# Side-chain replacements in a minibinder against tRNA-(guanine-N1)-methyltransferase

Target sequence: MWLDIGEINDIPRRGARCVNTPRGKIGVFRTQDDRIFAIEDHCPHKGGPLTQGIVHGASVTCPLHNWVISLETGKATGADEGSVPTIPVRVTEGRIEIALGEALVAAE

Starting binder: SKEDELRIARFKLMKLLVEVVEEVASEEEVDEFPEKFAKASLKEQLKIAKKILKKVKEEGIKVSDELIKETKEVIKELEKLQ

Predicted structure:
Amino acid sequence: MWLDIGEINDIPRRGARCVNTPRGKIGVFRTQDDRIFAIEDHCPHKGGPLTQGIVHGASVTCPLHNWVISLETGKATGADEGSVPTIPVRVTEGRIEIALGEALVAAE
Amino acid sequence: SKEDELRIARFKLMKLLVEVVEEVASEEEVDEFPEKFAKASLKEQLKIAKKILKKVKEEGIKVSDELIKETKEVIKELEKLQ
């Protein structure tokens, strides 16, 4: 269920990495204070690549139309509405793993 | 399209400025910067960008020469697109 996607230090602080998975493109984000979040790399507005956005606090600003998405919840903030699925993540001894669970089972 | 070019350049400016602001501001100010900057008009964004670069120069803040150069280039691009 857990996919090893690499080391935390492969991702710069305030940066991201896009990972291709059977569930689709997953963005893995590292905050300035070394928190790691994973959400689908697909802005709820028009599908913009969130991993190319700007990470600030625990949020990311999408490069297409500046929607701000919470990395904690996947929800758009402010006056915008929409969300992207969040993916469980864990870090163990500097390795990042994401849980693709039911997405792998549903894949045909 | 020209609207897409303007939007792309404005986002690039914001991203470059976050990197600059990291050297001159608190983490809270950096974290709030993108949302506040994105809501500003183009004219205000250019004014803010120039003010930040002036502060860096006047205070002798160490910021990479390449980052400053790229930021200035995007400012010029946006001024031409107005």

The site on the target, tRNA-(guanine-N1)-methyltransferase, combined strand residues such as R14, I54 and H56 with neighbouring loops. The 82-residue helical binder initially laid helix 1 across the target's I54 and P63, while helix 2 met its R14, H56 and G57.

All structures and binding changes here were computed, not observed. Each mutant was built from, and compared with, the best design so far, called the incumbent.

## F11H

The binder's F11, in helix 1, rested against the target's G53, I54, C62 and P63. With histidine there, the predicted grip loosened sharply, and the starting design stayed. The mutant could not be placed reliably, probably because a smaller, more polar ring suited this largely nonpolar patch poorly.

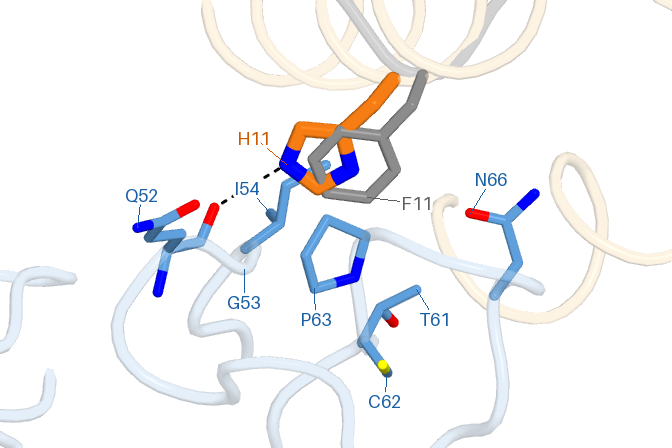
F11H near the target's G53, I54, C62 and P63, with the old side chain gray, the new one orange and target residues blue. Only one of the repeated predictions is pictured each time, with dashes for its possible hydrogen bonds; the text counts only contacts that most of the models share.

## P34A

The binder's P34, in helix 2, touched the target's I54 and H56. Predicted binding after P34A was stronger, and this mutant became the incumbent.

Alanine kept H56 as the pose shifted. The binder's K15 and V18 left the target's I54, while its D4 reached H65 and its R7 bonded to the H65 backbone and to D80. Removing proline, which cannot donate a backbone hydrogen bond, may have let helix 2 settle differently.

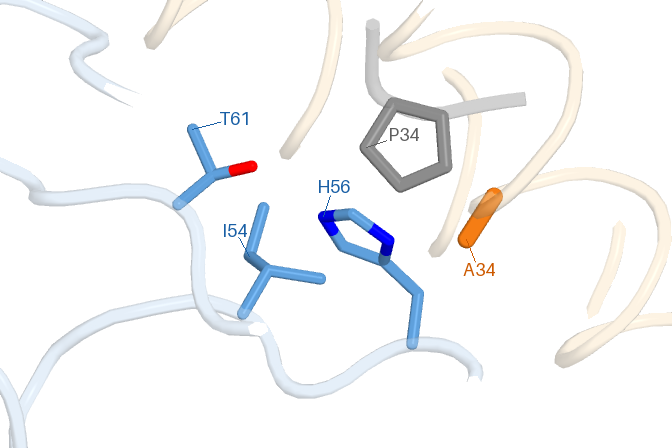
P34A beside the target's I54, H56 and T61.

## E27N, E28D, D31E and A34V

In helix 2, the binder's E27 formed a salt bridge with the target's R14, and E28 grazed Q32. Its D31 touched R14 and Q32 and bonded to the G57 backbone, while A34 lay against H56. Swapped into the incumbent together, the four replacements severely impaired modelled binding and were dropped.

The pose moved, the binder's N27 only brushed R14, and D28 had no lasting partner. Its E31 bonded to H56 and G57 and V34 kept H56, but helix 1 lost the target's H65. The missing salt bridge and added bulk may both have mattered, though no replacement could be singled out.

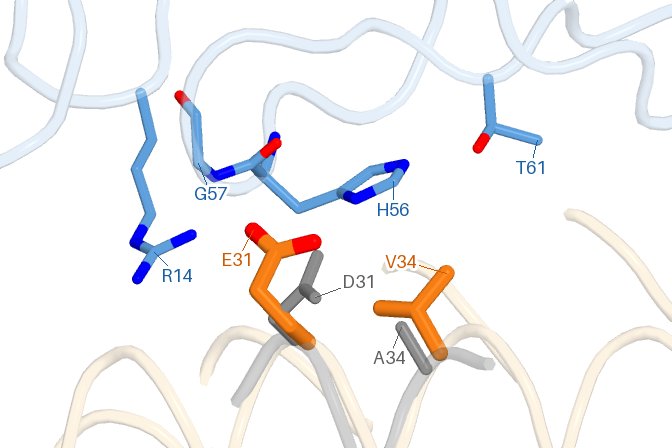
D31E and A34V near the target's R14, H56 and G57, with the old binder laid onto the new pose.

## R7N

The binder's R7, in helix 1, touched the target's H65, bonded to its backbone and paired with D80. The computed grip of the R7N mutant tightened, making it the incumbent.

Asparagine stayed against H65, and its own backbone bonded to the target's N66. The binder's R10 and E35 gained N66 and G57 respectively, although D4 lost H65 and M14 lost H56. A shorter side chain perhaps let the helix sit better against this loop, outweighing the lost salt bridge.

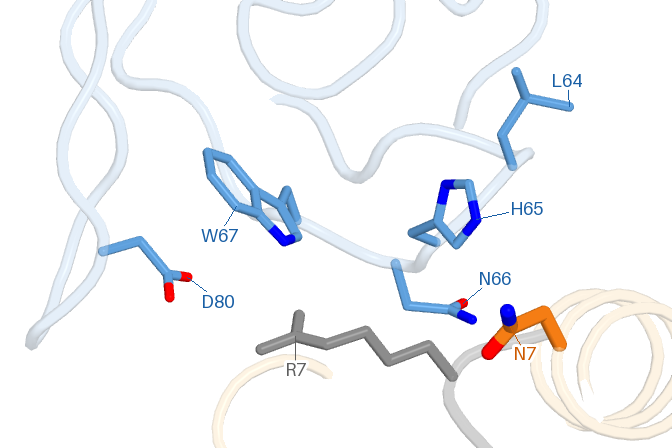
R7N beside the target's H65, N66 and D80.

## E27D

The binder's E27 still formed a salt bridge with the target's R14. Binding after E27D was predicted to be weaker, so glutamate stayed. Aspartate bonded to the target's Q32 instead, and the binder's V30 and D31 also stopped resting against R14. In this setting, the shorter acid apparently left that arginine less well held.

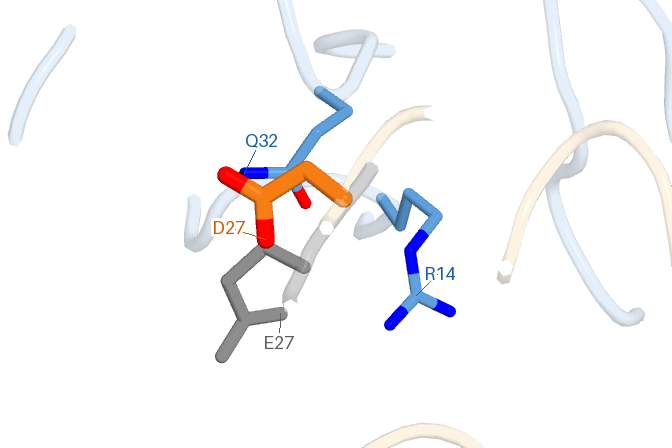
E27D with the target's R14 and Q32.

## M14L

The binder's M14, in helix 1, lay against the target's I54 and T61. Introducing leucine impaired predicted binding, and methionine was retained. Leucine touched the same residues, but the binder's V30 lost the target's R14 and its E35 lost G57. A branched side chain may have fitted less easily than flexible methionine, disturbing helix 2.

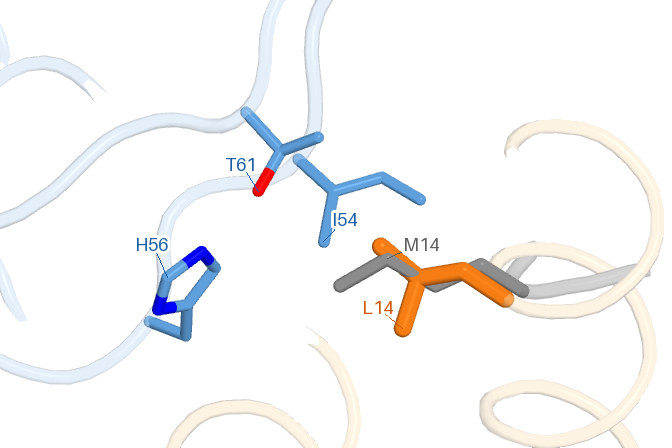
M14L next to the target's I54, H56 and T61.

## A34P

The binder's A34 touched the target's H56. With proline restored, the modelled grip loosened greatly, and alanine stayed. Proline regained the target's I54 and the binder's D31 formed a salt bridge with R14, but its N7 and R10 both lost N66. As the earlier comparison suggested, proline here seemed to hinder seating of the rest of the interface.

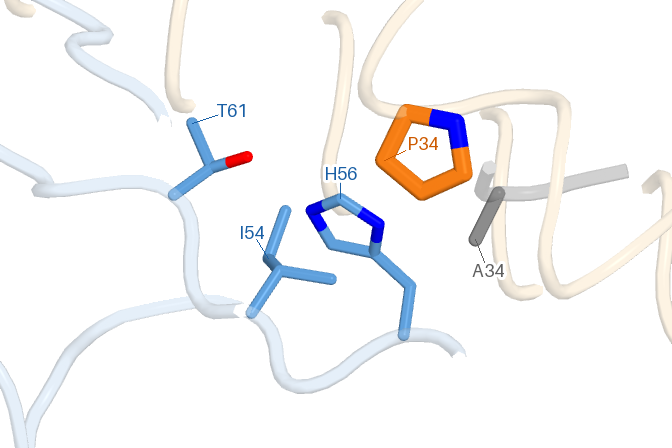
A34P beside the target's I54, H56 and T61.

## D31Y

The binder's D31 sat among the target's R14, Q32 and H56 and bonded to the G57 backbone. Computed binding after D31Y was far weaker, and the replacement was discarded. No trustworthy pose emerged. Tyrosine probably crowded this polar spot while removing a negative charge near R14.

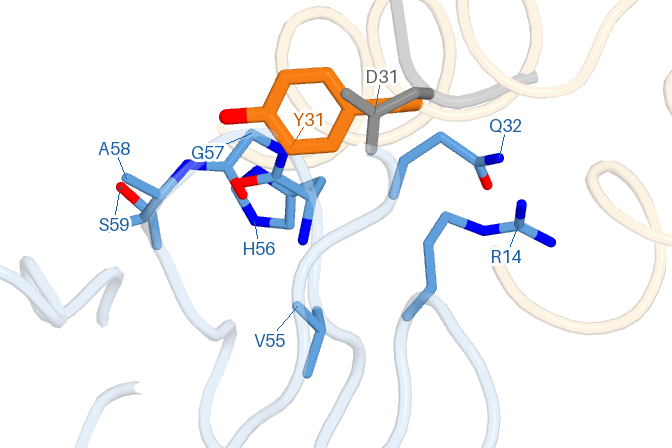
D31Y laid onto the earlier design's pose, near the target's R14, Q32, H56 and G57.

## F11D

The binder's F11 now covered the target's G53, I54, T61, C62 and P63. Placed in the incumbent, aspartate badly impaired predicted binding and was not kept. It reached only P63, and the binder's K15 returning to the target's Q52 and I54 did not compensate. Together with F11H, this suggested a need for a large nonpolar side chain.

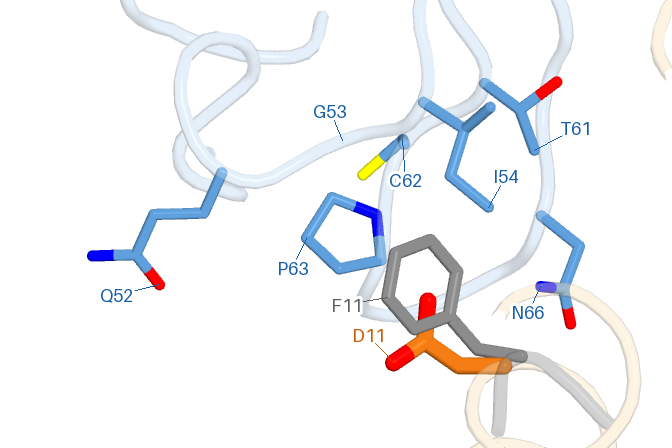
F11D with the target's G53, I54, T61, C62 and P63.

## V30D

The binder's V30, in helix 2, leaned on the target's R14. The predicted grip of the V30D mutant neither tightened nor loosened appreciably, so valine stayed. The binder's D30 and D31 formed salt bridges with R14 while E22 and E27 lost theirs. The arginine seemingly just exchanged partners.

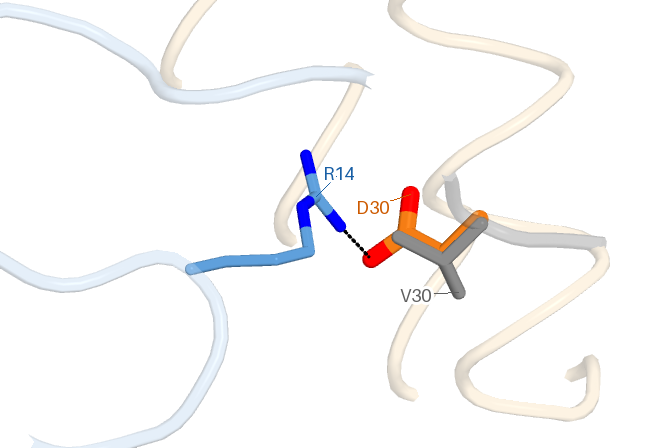
V30D beside the target's R14.

## M14I

The binder's M14 again lay against the target's I54 and T61. Modelled binding after M14I was much weaker, leaving the incumbent in place. The mutant's position on the target was uncertain. Isoleucine branches closer to the backbone than leucine and favors helices less, which might explain the heavier penalty.

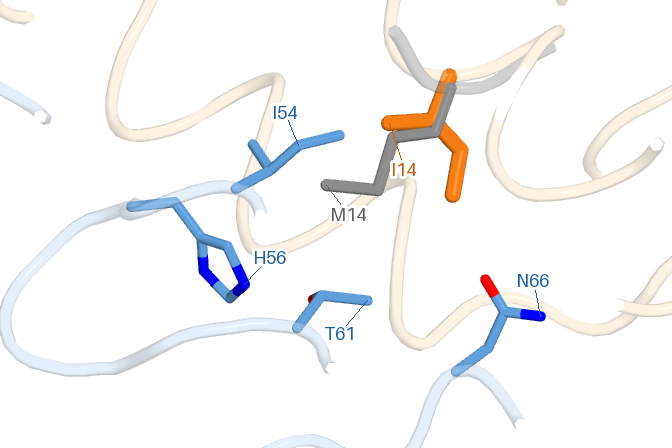
M14I laid onto the earlier design's pose, near the target's I54, H56 and T61.

## E22L, E27D, E35D and K39H

The binder's E22, in helix 1, and E27 both formed salt bridges with the target's R14. In helix 2, its E35 touched H56 and G57, and K39 had no regular partner. Swapped in together, these replacements boosted predicted binding, and all four were carried forward.

The binder's H39 lay against the target's V68 and T77 and hydrogen-bonded to T77. Its D27 held R14 through a salt bridge and a backbone hydrogen bond, and also bonded to Q32. The binder's L22 only skimmed R14, and D35 only skimmed H56 and S59. Elsewhere, its D31 paired with R14, M14 regained H56, and the F11 backbone bonded to N66, which R10 released.

The histidine plausibly extended the interface, and removing E22 may have eased competition for R14, but neither was tested alone. Since E27D alone had lowered predicted binding, its effect either depended on its companions or was outweighed by them.

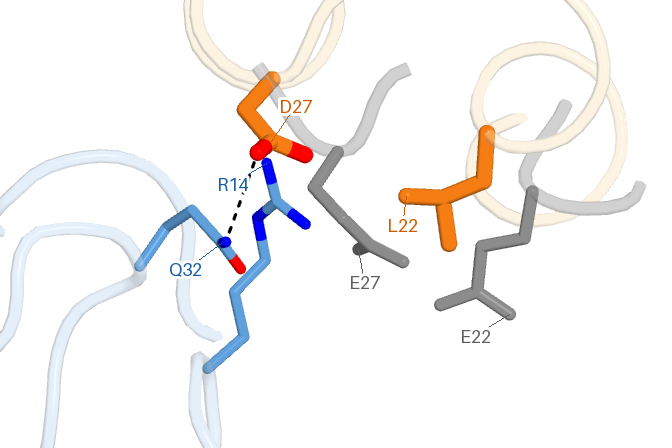
E27D and E22L near the target's R14 and Q32.

## D4E

The binder's D4, in helix 1, no longer held any target residue. The computed grip was essentially unchanged by D4E, and aspartate stayed. Glutamate found no partner either, so its extra length presumably went unused.

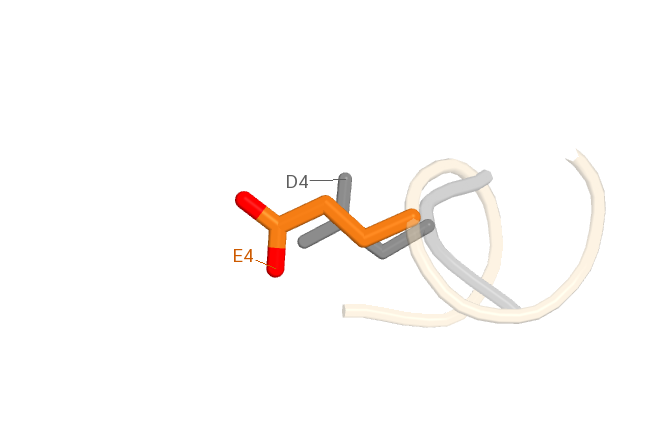
D4E, with no target residue close enough to draw.

## V74T

The binder's V74 sat in helix 4, off the interface. Predicted binding after V74T was about the same, and valine was kept. Threonine, similar in shape, also made no lasting contact with the target.

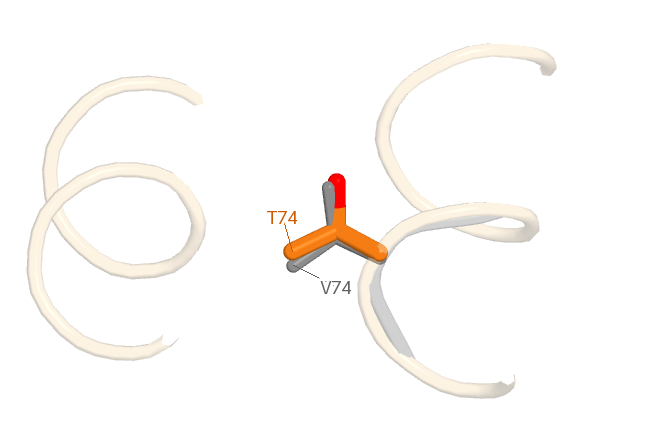
V74T, with no target residue near enough to show.

## R10D

The binder's R10, in helix 1, only grazed the target's N66. Swapped into the incumbent, aspartate impaired modelled binding and was dropped. It grazed N66 too, so the contacts did not explain the loss. Adding negative charge against an acidic target was one possible cause.

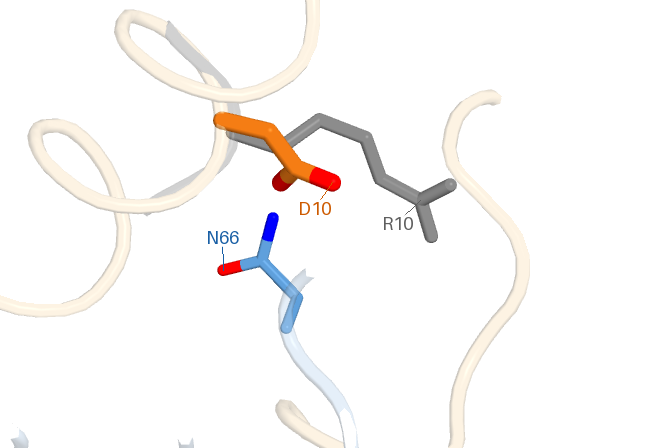
R10D near the target's N66.

## V24I

The binder's V24, in helix 1, had no stable contact with the target. The predicted grip of the V24I mutant hardly changed, so valine remained. Isoleucine also stayed clear, and the loss of the binder's F11 backbone bond to the target's N66 carried no evident cost.

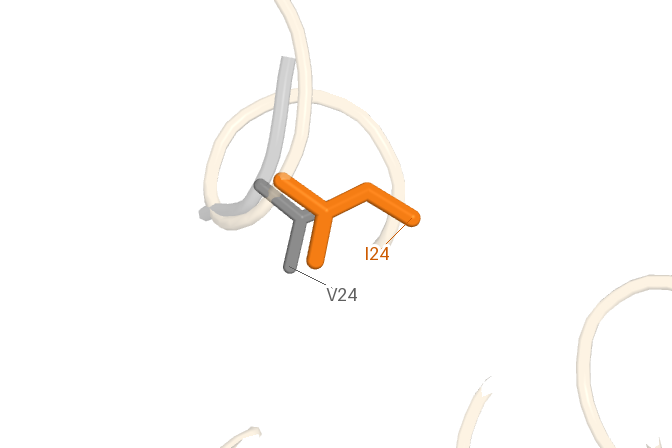
V24I, with no target residue within drawing distance.

## D35S

The binder's D35 lightly touched the target's H56 and S59. Computed binding after D35S was much the same, and the incumbent stood. Serine merely brushed H56, suggesting that the acid had contributed little at this edge.

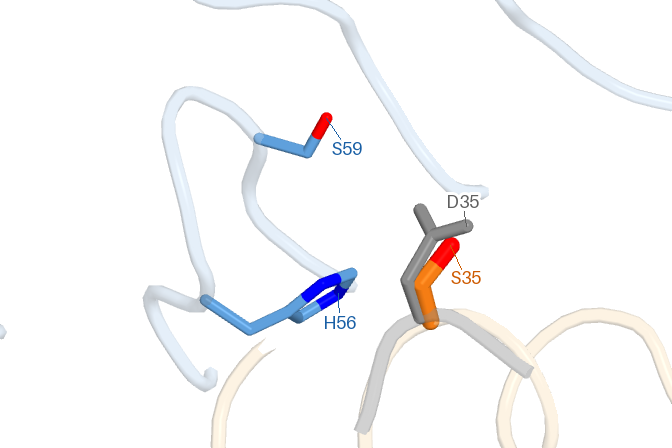
D35S beside the target's H56 and S59.

## N7R

The binder's N7 rested against the target's H65, with its backbone bonded to N66. Returning arginine to the incumbent impaired predicted binding, so asparagine stayed. Arginine kept both contacts and added a hydrogen bond to H65, leaving the loss unexplained by contacts. The result nevertheless agreed with R7N, and immobilizing a long, flexible side chain may have been costly.

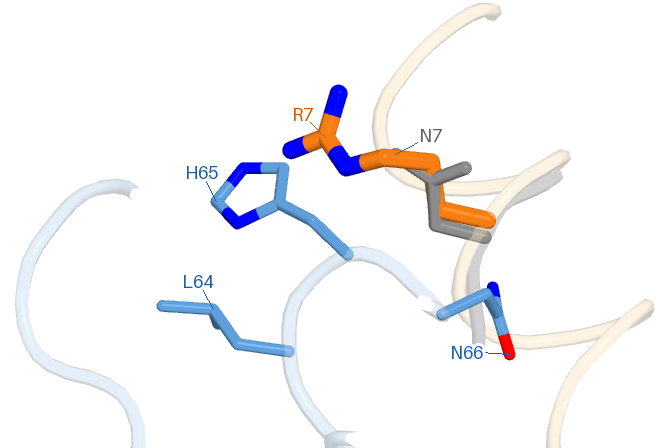
N7R next to the target's L64, H65 and N66.

## A38Y

The binder's A38, in helix 2, made glancing contact with the target's H56, T61 and V68. With tyrosine there, the modelled grip loosened drastically, and alanine was kept. No dependable pose was found, suggesting that the gap was too narrow for an aromatic ring.

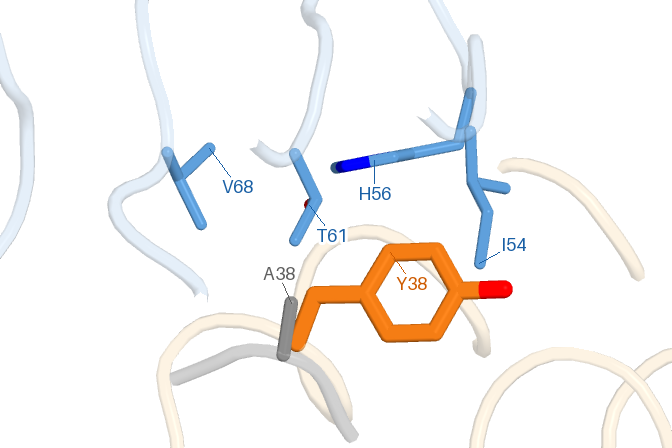
A38Y laid onto the earlier design's pose, near the target's H56, T61 and V68.

## The final design

The best design carried R7N, E22L, E27D, P34A, E35D and K39H. It had a confidently modelled interface and was predicted to bind far better than the start.

Final binder: SKEDELNIARFKLMKLLVEVVLEVASDEEVDEFADKFAHASLKEQLKIAKKILKKVKEEGIKVSDELIKETKEVIKELEKLQ

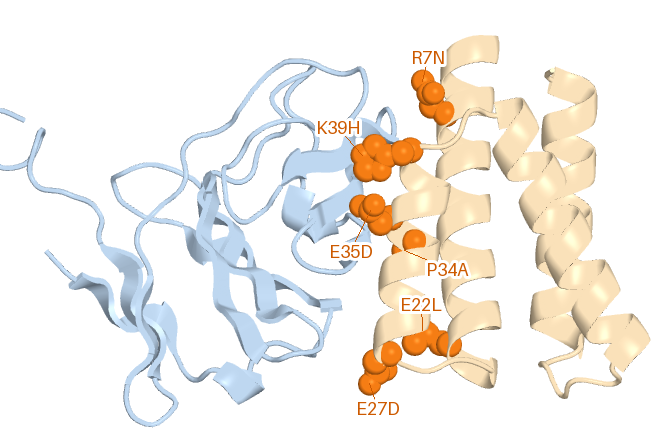
The whole final complex, with the target pale blue, the binder pale orange and side chains that differ from the start as orange spheres.

## What the target wanted

On helix 1, the predictions favored a large nonpolar ring at binder position 11, covering the target's G53, I54 and T61 to P63, and unbranched methionine at 14, against I54, H56 and T61. Polar replacements at 11 and branched ones at 14 were the changes to avoid. Asparagine beat arginine at binder position 7, beside the target's H65 and N66, and arginine beat aspartate at 10.

On helix 2, they favored acids at binder positions 27 and 31 around the target's R14, with position 31 also bonding to the G57 backbone. The best acid length at 27 may have depended on its neighbours, and another acid at 30 added nothing. Histidine at binder position 39 reached the target's V68 and T77, though its benefit was never isolated. Conservative replacements at binder positions 4, 24, 35 and 74 mattered little. Near the target's H56, the predictions favored small side chains, with alanine at binder positions 34 and 38, and strongly disfavored proline at 34 and tyrosine at 31 or 38.